# Reshaping a nanobody against a DUF1493 family protein

The target is a DUF1493 family protein: MSRISLATATPTTSLALVKFLHQRLGLSLSAAQGYLRRGAEGFFYSAKLFHNDHVQREQELRDILAFFNSAQVPLLIVETDPDEEWNGVAPEPLQDCTMPQEHLFNLLQAHEEGYQ

The starting nanobody, numbered sequentially along its chain: QVQLQESGGGLVQAGGSLRLSCAASGGIFDYANSAWFRQAPGKAREFAAGIRGKDGSTDYEDSVKGRFTISRDNAKNTMYLQMNSLKPEDTAVYYCAAVEMFISDLSDLLRLADYWGKGTQVTVSS

The two are predicted to dock like this:
Amino acid sequence: MSRISLATATPTTSLALVKFLHQRLGLSLSAAQGYLRRGAEGFFYSAKLFHNDHVQREQELRDILAFFNSAQVPLLIVETDPDEEWNGVAPEPLQDCTMPQEHLFNLLQAHEEGYQ
Amino acid sequence: QVQLQESGGGLVQAGGSLRLSCAASGGIFDYANSAWFRQAPGKAREFAAGIRGKDGSTDYEDSVKGRFTISRDNAKNTMYLQMNSLKPEDTAVYYCAAVEMFISDLSDLLRLADYWGKGTQVTVSS
Repeated sequence: MSRISLATATPTTSLALVKFLHQRLGLSLSAAQGYLRRGAEGFFYSAKLFHNDHVQREQELRDILAFFNSAQVPLLIVETDPDEEWNGVAPEPLQDCTMPQEHLFNLLQAHEEGYQ
Repeated sequence: QVQLQESGGGLVQAGGSLRLSCAASGGIFDYANSAWFRQAPGKAREFAAGIRGKDGSTDYEDSVKGRFTISRDNAKNTMYLQMNSLKPEDTAVYYCAAVEMFISDLSDLLRLADYWGKGTQVTVSS
């Protein structure tokens, strides 16, 4: 099991992304804008995967991946141990705790196949 | 700058009830994920109950399920913790906390909260 935390890889200003985060995740418009402007230091989503709420979390992540991919805005995807404290700062070195979007897609796909 | 202020703590006999309030200086509870944490003497601060901003769904620590109810009144910018059937082990300082990012596990607010109250003492006598 993993905790997945998401930020944009670089600071961004995008009304479409702000609206998406508001509508899909329930963030206020001002909070969503603030997180996006902070880029890699502005985590807007953190969830433990493959838990009691896995259906909701998987669908949220698929929707986020699809929307950010269509907008061509790269995500920073940080994986941490769900049993350790998460303080909103990516562990260093960053490359040891990050994953490419395709890797996250593959994790979600593998879980869906096992679920079915 | 949002500020959180707890009230409603006090001394109560075992089996009694208390209602804690967490008032915010701005309209945060419509969107923020919020929770009550508690810290018993000599122990770490621990999650007690949480409520999600978007859909109002709630989570409870196992030892308080069925006895505690978290709620909010967004028009009053206030979150509540109704505590029934209180036990001496519920004695603690109770803190409210909130964060605007999405989190799936409300206990993560311990390290992720943007805002904390100062705490209110609850003492349950035997």

Every structure and binding outcome here comes from computation rather than experiment.

## Step 1: Position 101

Isoleucine in place of Met101, in the nanobody's CDR3 loop, ranks far worse than the starting design. Methionine lies against the target's Tyr35, Phe43, Phe44 and Tyr45, while the variant has no reliable modelled placement. A flexible, unbranched chain may fit these rings better.

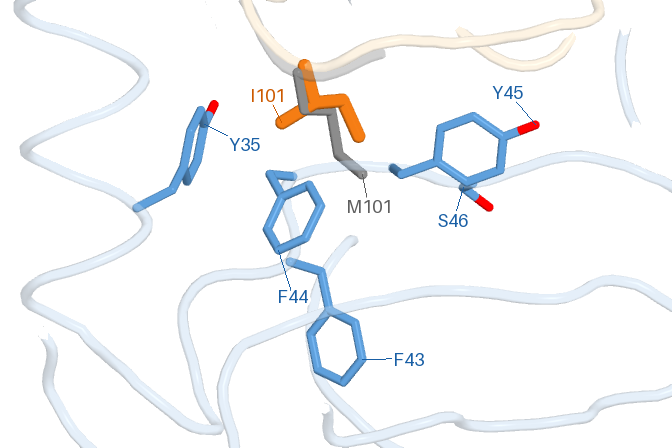
Isoleucine (orange) in place of Met101 (gray), with target residues Tyr35 and Phe43 through Ser46 in blue. Here and below, any dashes link polar atoms that lie close in one sampled model; only those that persist from model to model count as bonds in the text.

## Step 2: Position 103

Serine in place of CDR3's Ile103 brings a large predicted loss. Isoleucine only grazes the target's Ser46, so direct contact hardly explains why the complex becomes uncertain. Perhaps it supports the loop's shape.

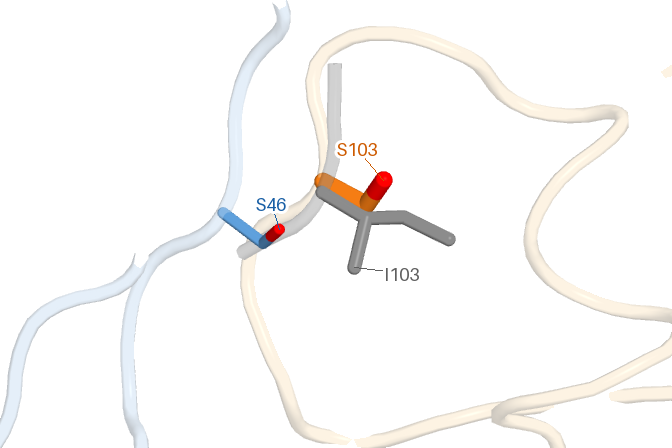
Serine in place of Ile103, beside target Ser46.

## Step 3: Position 108

With arginine in place of CDR3's Asp108, predicted affinity decreases. A salt bridge to the target's Arg3 becomes a probably repulsive meeting of positive charges, despite a new hydrogen bond to the target backbone at Glu84. The nanobody's Asp105 also switches its salt bridge from Lys48 to Arg3.

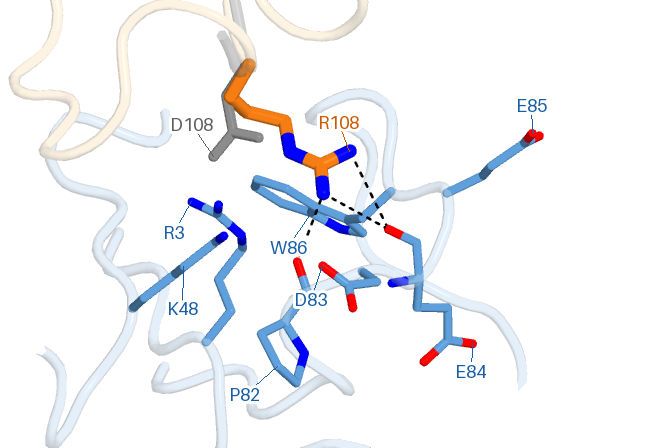
Arginine in place of Asp108, near target Arg3, Lys48 and Glu84.

## Step 4: Position 105

Arginine in place of CDR3's Asp105 is computed to be strongly unfavorable. Aspartate pairs with the target's Lys48, and reversing its charge leaves no dependable binding geometry, plausibly through repulsion.

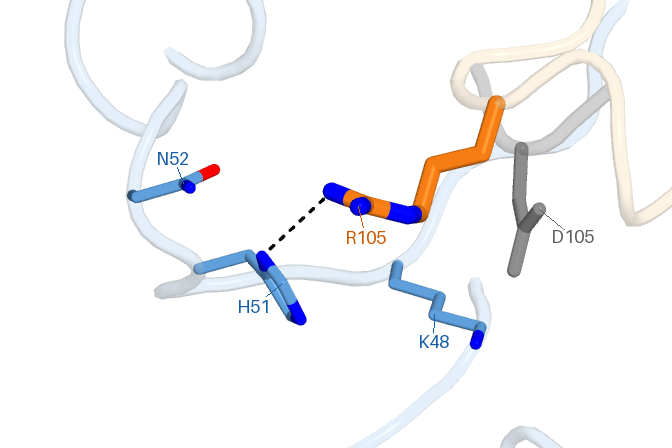
Arginine in place of Asp105, near target Lys48 and His51.

## Step 5: Position 102

Leucine in place of CDR3's Phe102 ranks much worse, with no convincing placement on the target. The ring rests against the target's Leu25, Tyr45, Arg57 and Glu60, a span leucine may be too small to cover.

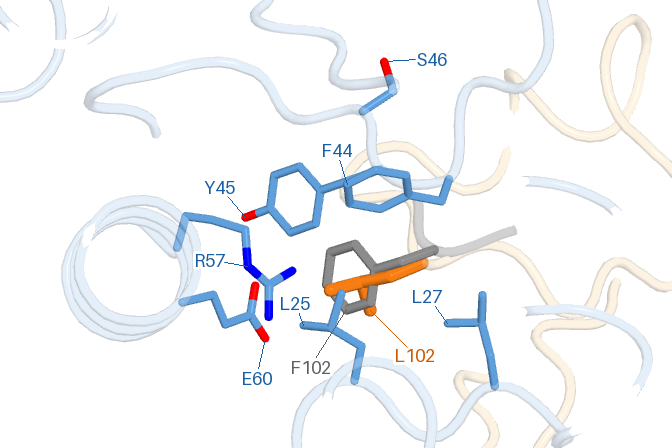
Leucine in place of Phe102, with target Leu25, Tyr45, Arg57 and Glu60.

## Step 6: Position 101

The modelled interface deteriorates sharply with glutamine in place of Met101, and the docking becomes uncertain. Glutamine is flexible like methionine, but its polar tip probably suits the aromatic patch poorly. The starting sequence remains the working design.

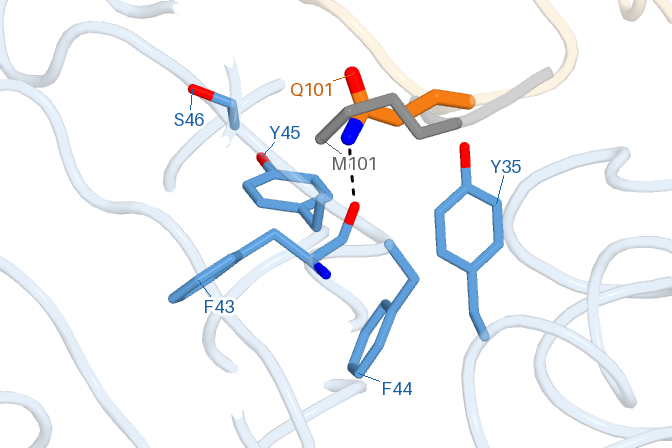
Glutamine in place of Met101, with target Tyr35, Phe43, Phe44 and Tyr45.

## Step 7: Positions 33, 54 and 112

Valine in place of Asn33 (CDR1), serine in place of Lys54 (CDR2) and phenylalanine in place of Leu112 (CDR3) together rank better, becoming the working design.

Position 33 makes no lasting target contact either way, and Ser54 gives up lysine's hydrogen bond to the target backbone at Arg24. Leu112 touches the target's Trp86 and Asn87, whereas Phe112 reaches Phe43, Ser46 and Trp86. Aromatic packing is an appealing explanation, but no change is isolated here.

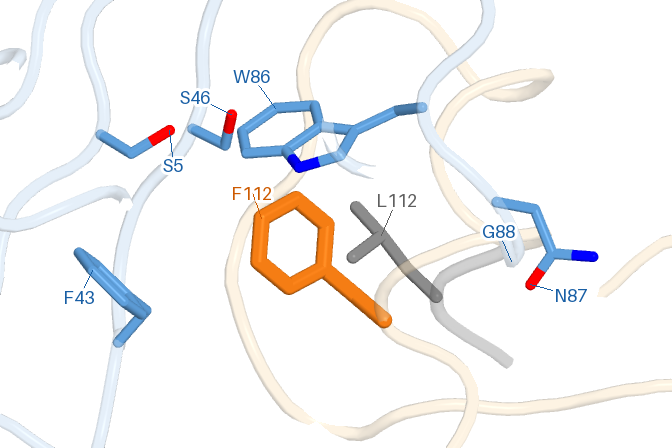
Phenylalanine in place of Leu112, with target Phe43, Ser46, Trp86 and Asn87.

## Step 8: Positions 102, 107 and 110

Combining leucine in place of Phe102, isoleucine in place of Ser107 and phenylalanine in place of Leu110, all in CDR3, gives a large predicted loss. Ile107 and Phe110 both reach the target's Trp86. Leu102 keeps its backbone hydrogen bonds to the target's Phe44 and Ser46 but loses Arg57 and Glu60, making it a suspect given step 5.

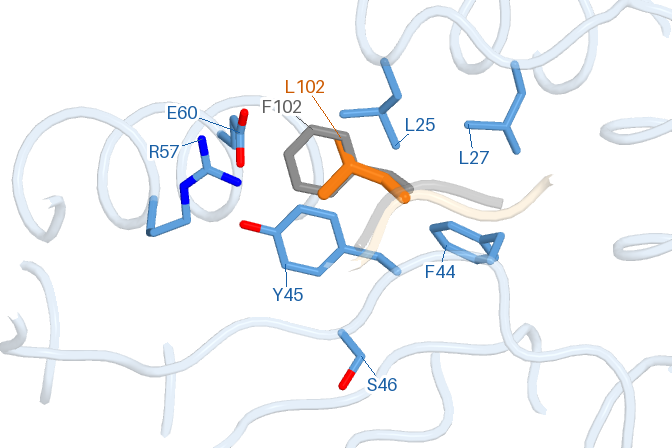
Leucine in place of Phe102, with target Phe44, Ser46, Arg57 and Glu60.

## Step 9: Position 104

Predicted affinity increases with asparagine in place of CDR3's Ser104, and the change joins the working design. Like serine, it hydrogen-bonds to the target backbone at Ser46 and Lys48 and touches Ala47 and Arg57. Its longer side chain adds a hydrogen bond to the target's Asp53, the likely source of the gain.

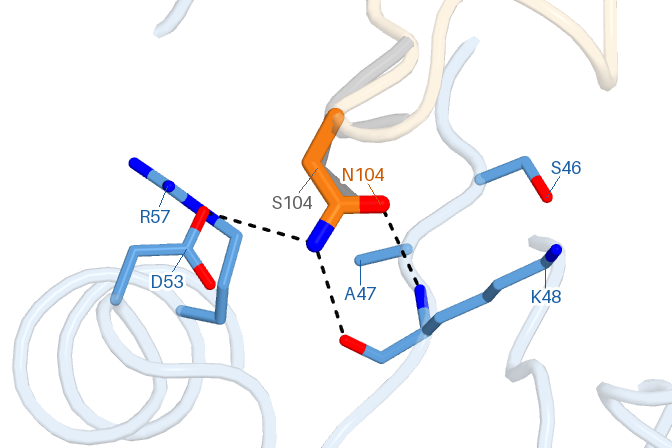
Asparagine in place of Ser104, with target Ser46, Lys48, Asp53 and Arg57.

## Step 10: Position 104

Arginine in place of Asn104 ranks far worse. It gains a salt bridge to the target's Glu60 but forfeits the hydrogen bonds to Asp53 and the Lys48 backbone. A compact polar group seems to fit better than a long charged one.

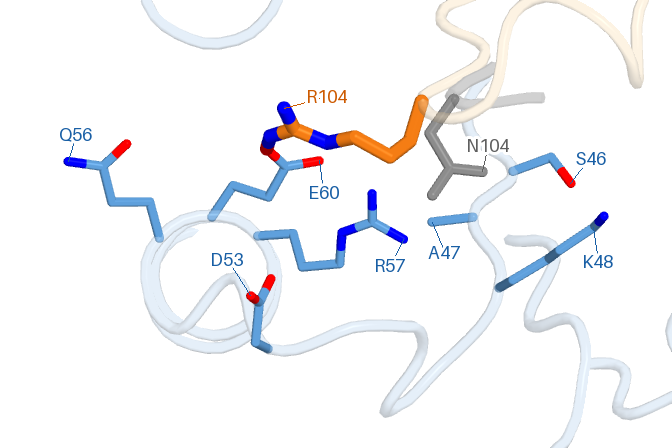
Arginine in place of Asn104, with target Lys48, Asp53 and Glu60.

## Step 11: Position 103

Leucine in place of Ile103 is computed to be unfavorable. It sits more firmly against the target's Ser46, but the nanobody's Asp114 loses a hydrogen bond to Tyr35. As with serine, the effect may run through loop shape.

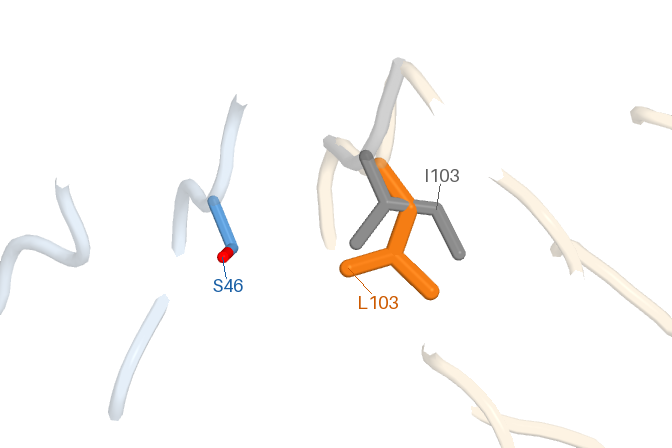
Leucine in place of Ile103, beside target Ser46.

## Step 12: Positions 101, 108 and 112

With isoleucine in place of Met101, threonine in place of Asp108 and leucine in place of Phe112, predicted affinity decreases steeply. Ile101 loses the target's Tyr35 and Ser46. Thr108 trades salt bridges with Arg3 and Lys48 for a hydrogen bond to Arg3, and Leu112 leaves Phe43 and Ser46 for Trp86 and Asn87. Any of these could contribute.

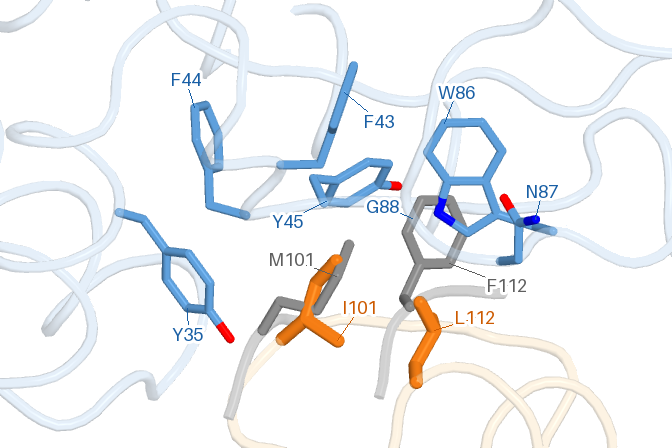
Isoleucine in place of Met101 and leucine in place of Phe112, with target Tyr35, Phe43 and Trp86.

## Step 13: Positions 108, 110 and 112

Phenylalanine in place of Asp108, valine in place of Leu110 and tyrosine in place of Phe112 rank much worse together. Phe108 cannot form salt bridges, and the shorter Val110 only brushes the target's Trp86. Tyr112 hydrogen-bonds to the target's Ser5 but loses Phe43. Their separate costs are unresolved.

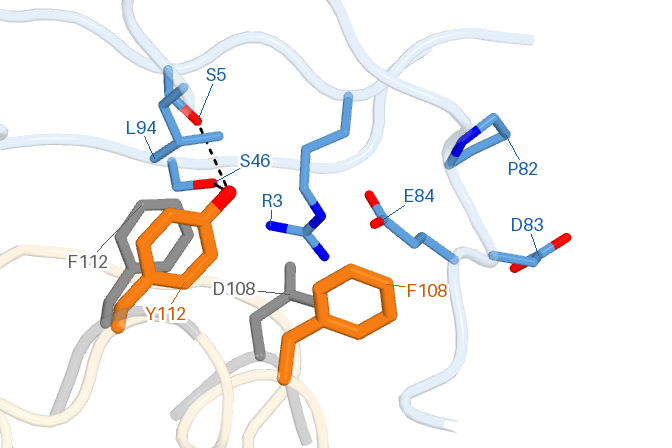
Phenylalanine in place of Asp108 and tyrosine in place of Phe112, with target Arg3, Ser5 and Ser46.

## Step 14: Positions 102, 112 and 114

A large predicted loss follows glycine in place of Phe102, glycine in place of Phe112 and asparagine in place of CDR3's Asp114. Two rings vanish, along with aspartate's hydrogen bond to the target's Tyr35 and salt bridge to Arg38. The nanobody docks differently, suggesting these side chains collectively hold it in position.

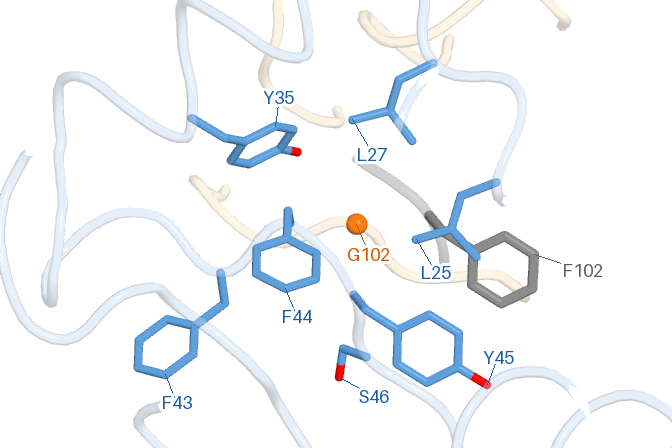
Glycine in place of Phe102, with target Tyr35, Phe43, Tyr45 and Ser46.

## Step 15: Position 33

The modelled interface improves with asparagine in place of Val33, and the working design adopts this reversion. Neither residue touches the target consistently, so contacts offer no explanation. The result suggests step 7's gain came from Ser54, Phe112 or both.

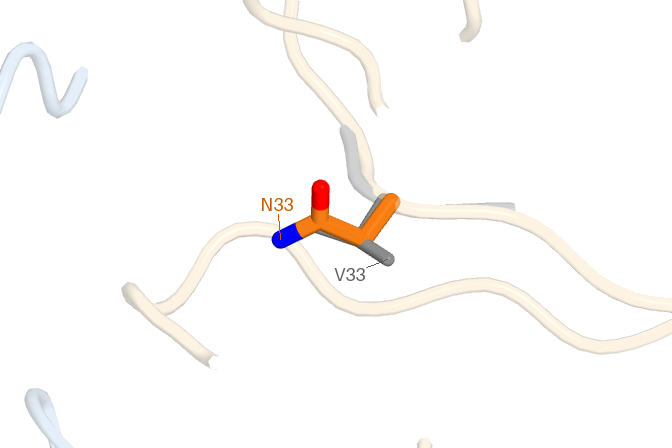
Asparagine in place of Val33, with no target residue close enough to draw.

## Step 16: Position 104

Alanine in place of Asn104 is computed to be highly unfavorable. The backbone pairing with the target's Ser46 survives, but the hydrogen bonds to Asp53 and Lys48 disappear, as does the nanobody's Asp108 salt bridge to Lys48. Small size alone appears insufficient.

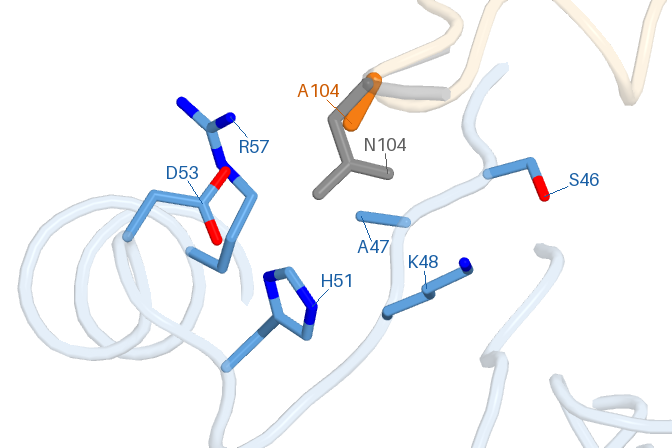
Alanine in place of Asn104, with target Ser46, Lys48 and Asp53.

## Step 17: Positions 31, 105 and 110

Asparagine in place of CDR1's Tyr31, glutamate in place of Asp105 and arginine in place of Leu110 rank far worse. Position 31 loses a faint touch on the target's Ser28, Glu105 preserves the bonds to Lys48 and His51, and Arg110 adds one to Trp86's backbone. The damage may be indirect: the nanobody's Asp108 loses its bridge to Lys48, and Phe112 leaves Phe43.

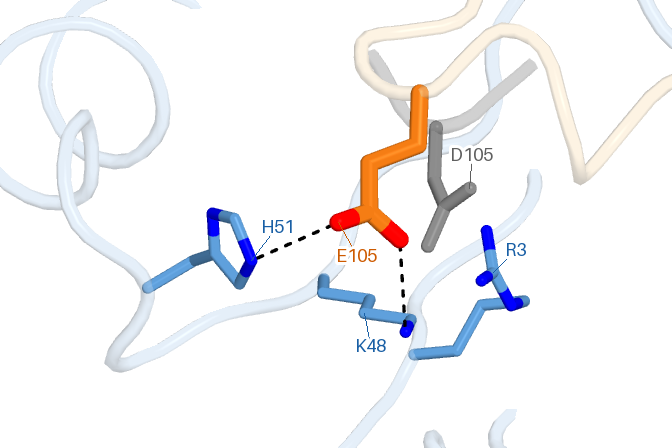
Glutamate in place of Asp105, with target Arg3, Lys48 and His51.

## Step 18: Positions 102, 105 and 111

Given leucine in place of Phe102, tyrosine in place of Asp105 and tyrosine in place of CDR3's Arg111, the modelled interface deteriorates greatly. Leu102 again misses the target's Arg57 and Glu60, while Tyr105 touches Lys48 and His51 without aspartate's polar bonds. Tyr111 removes a positive charge near the target's Arg3, but any relief seems outweighed.

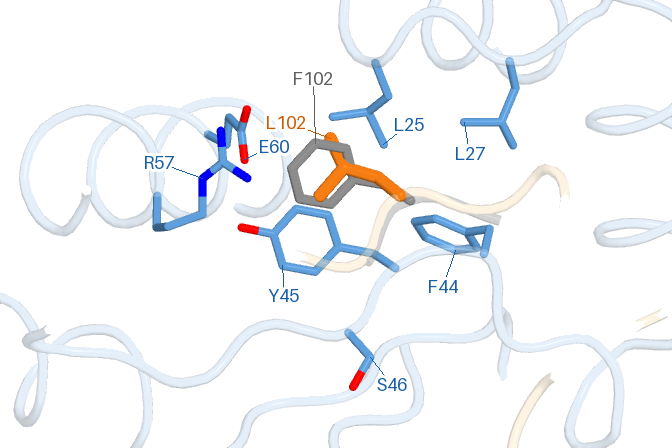
Leucine in place of Phe102, with target Leu25, Tyr45, Arg57 and Glu60.

## What the predictions favor

The best design comes from step 15 and carries Ser54, Asn104 and Phe112. It ranks far better than the start, with a confidently modelled interface.

Its sequence: QVQLQESGGGLVQAGGSLRLSCAASGGIFDYANSAWFRQAPGKAREFAAGIRGSDGSTDYEDSVKGRFTISRDNAKNTMYLQMNSLKPEDTAVYYCAAVEMFINDLSDLLRFADYWGKGTQVTVSS

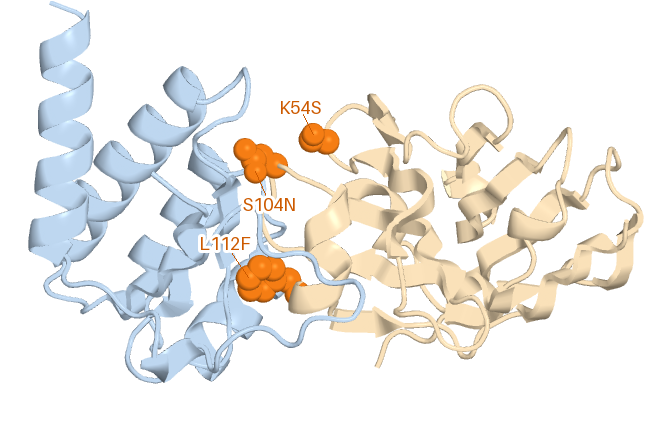
The final complex, with the target pale blue, the nanobody pale orange and side chains differing from the start as orange spheres.

CDR3 carries the predicted interface, pairing its backbone with the target's strand at Phe44 and Ser46. The predictions favor flexible, nonpolar methionine at nanobody position 101, phenylalanine at 102 and isoleucine at 103. At 104 they prefer asparagine, compact yet able to reach the target's Asp53.

Aspartates at 105 and 108 complement the target's Lys48 and Arg3. Phe112 against the target's Phe43, and Asp114 beside its Tyr35 and Arg38, also look useful, though neither is tested alone.

The predictions argue against arginine at 104, 105 or 108, isoleucine or glutamine at 101, shrinking the ring at 102, and replacing Ile103 merely because it makes little contact.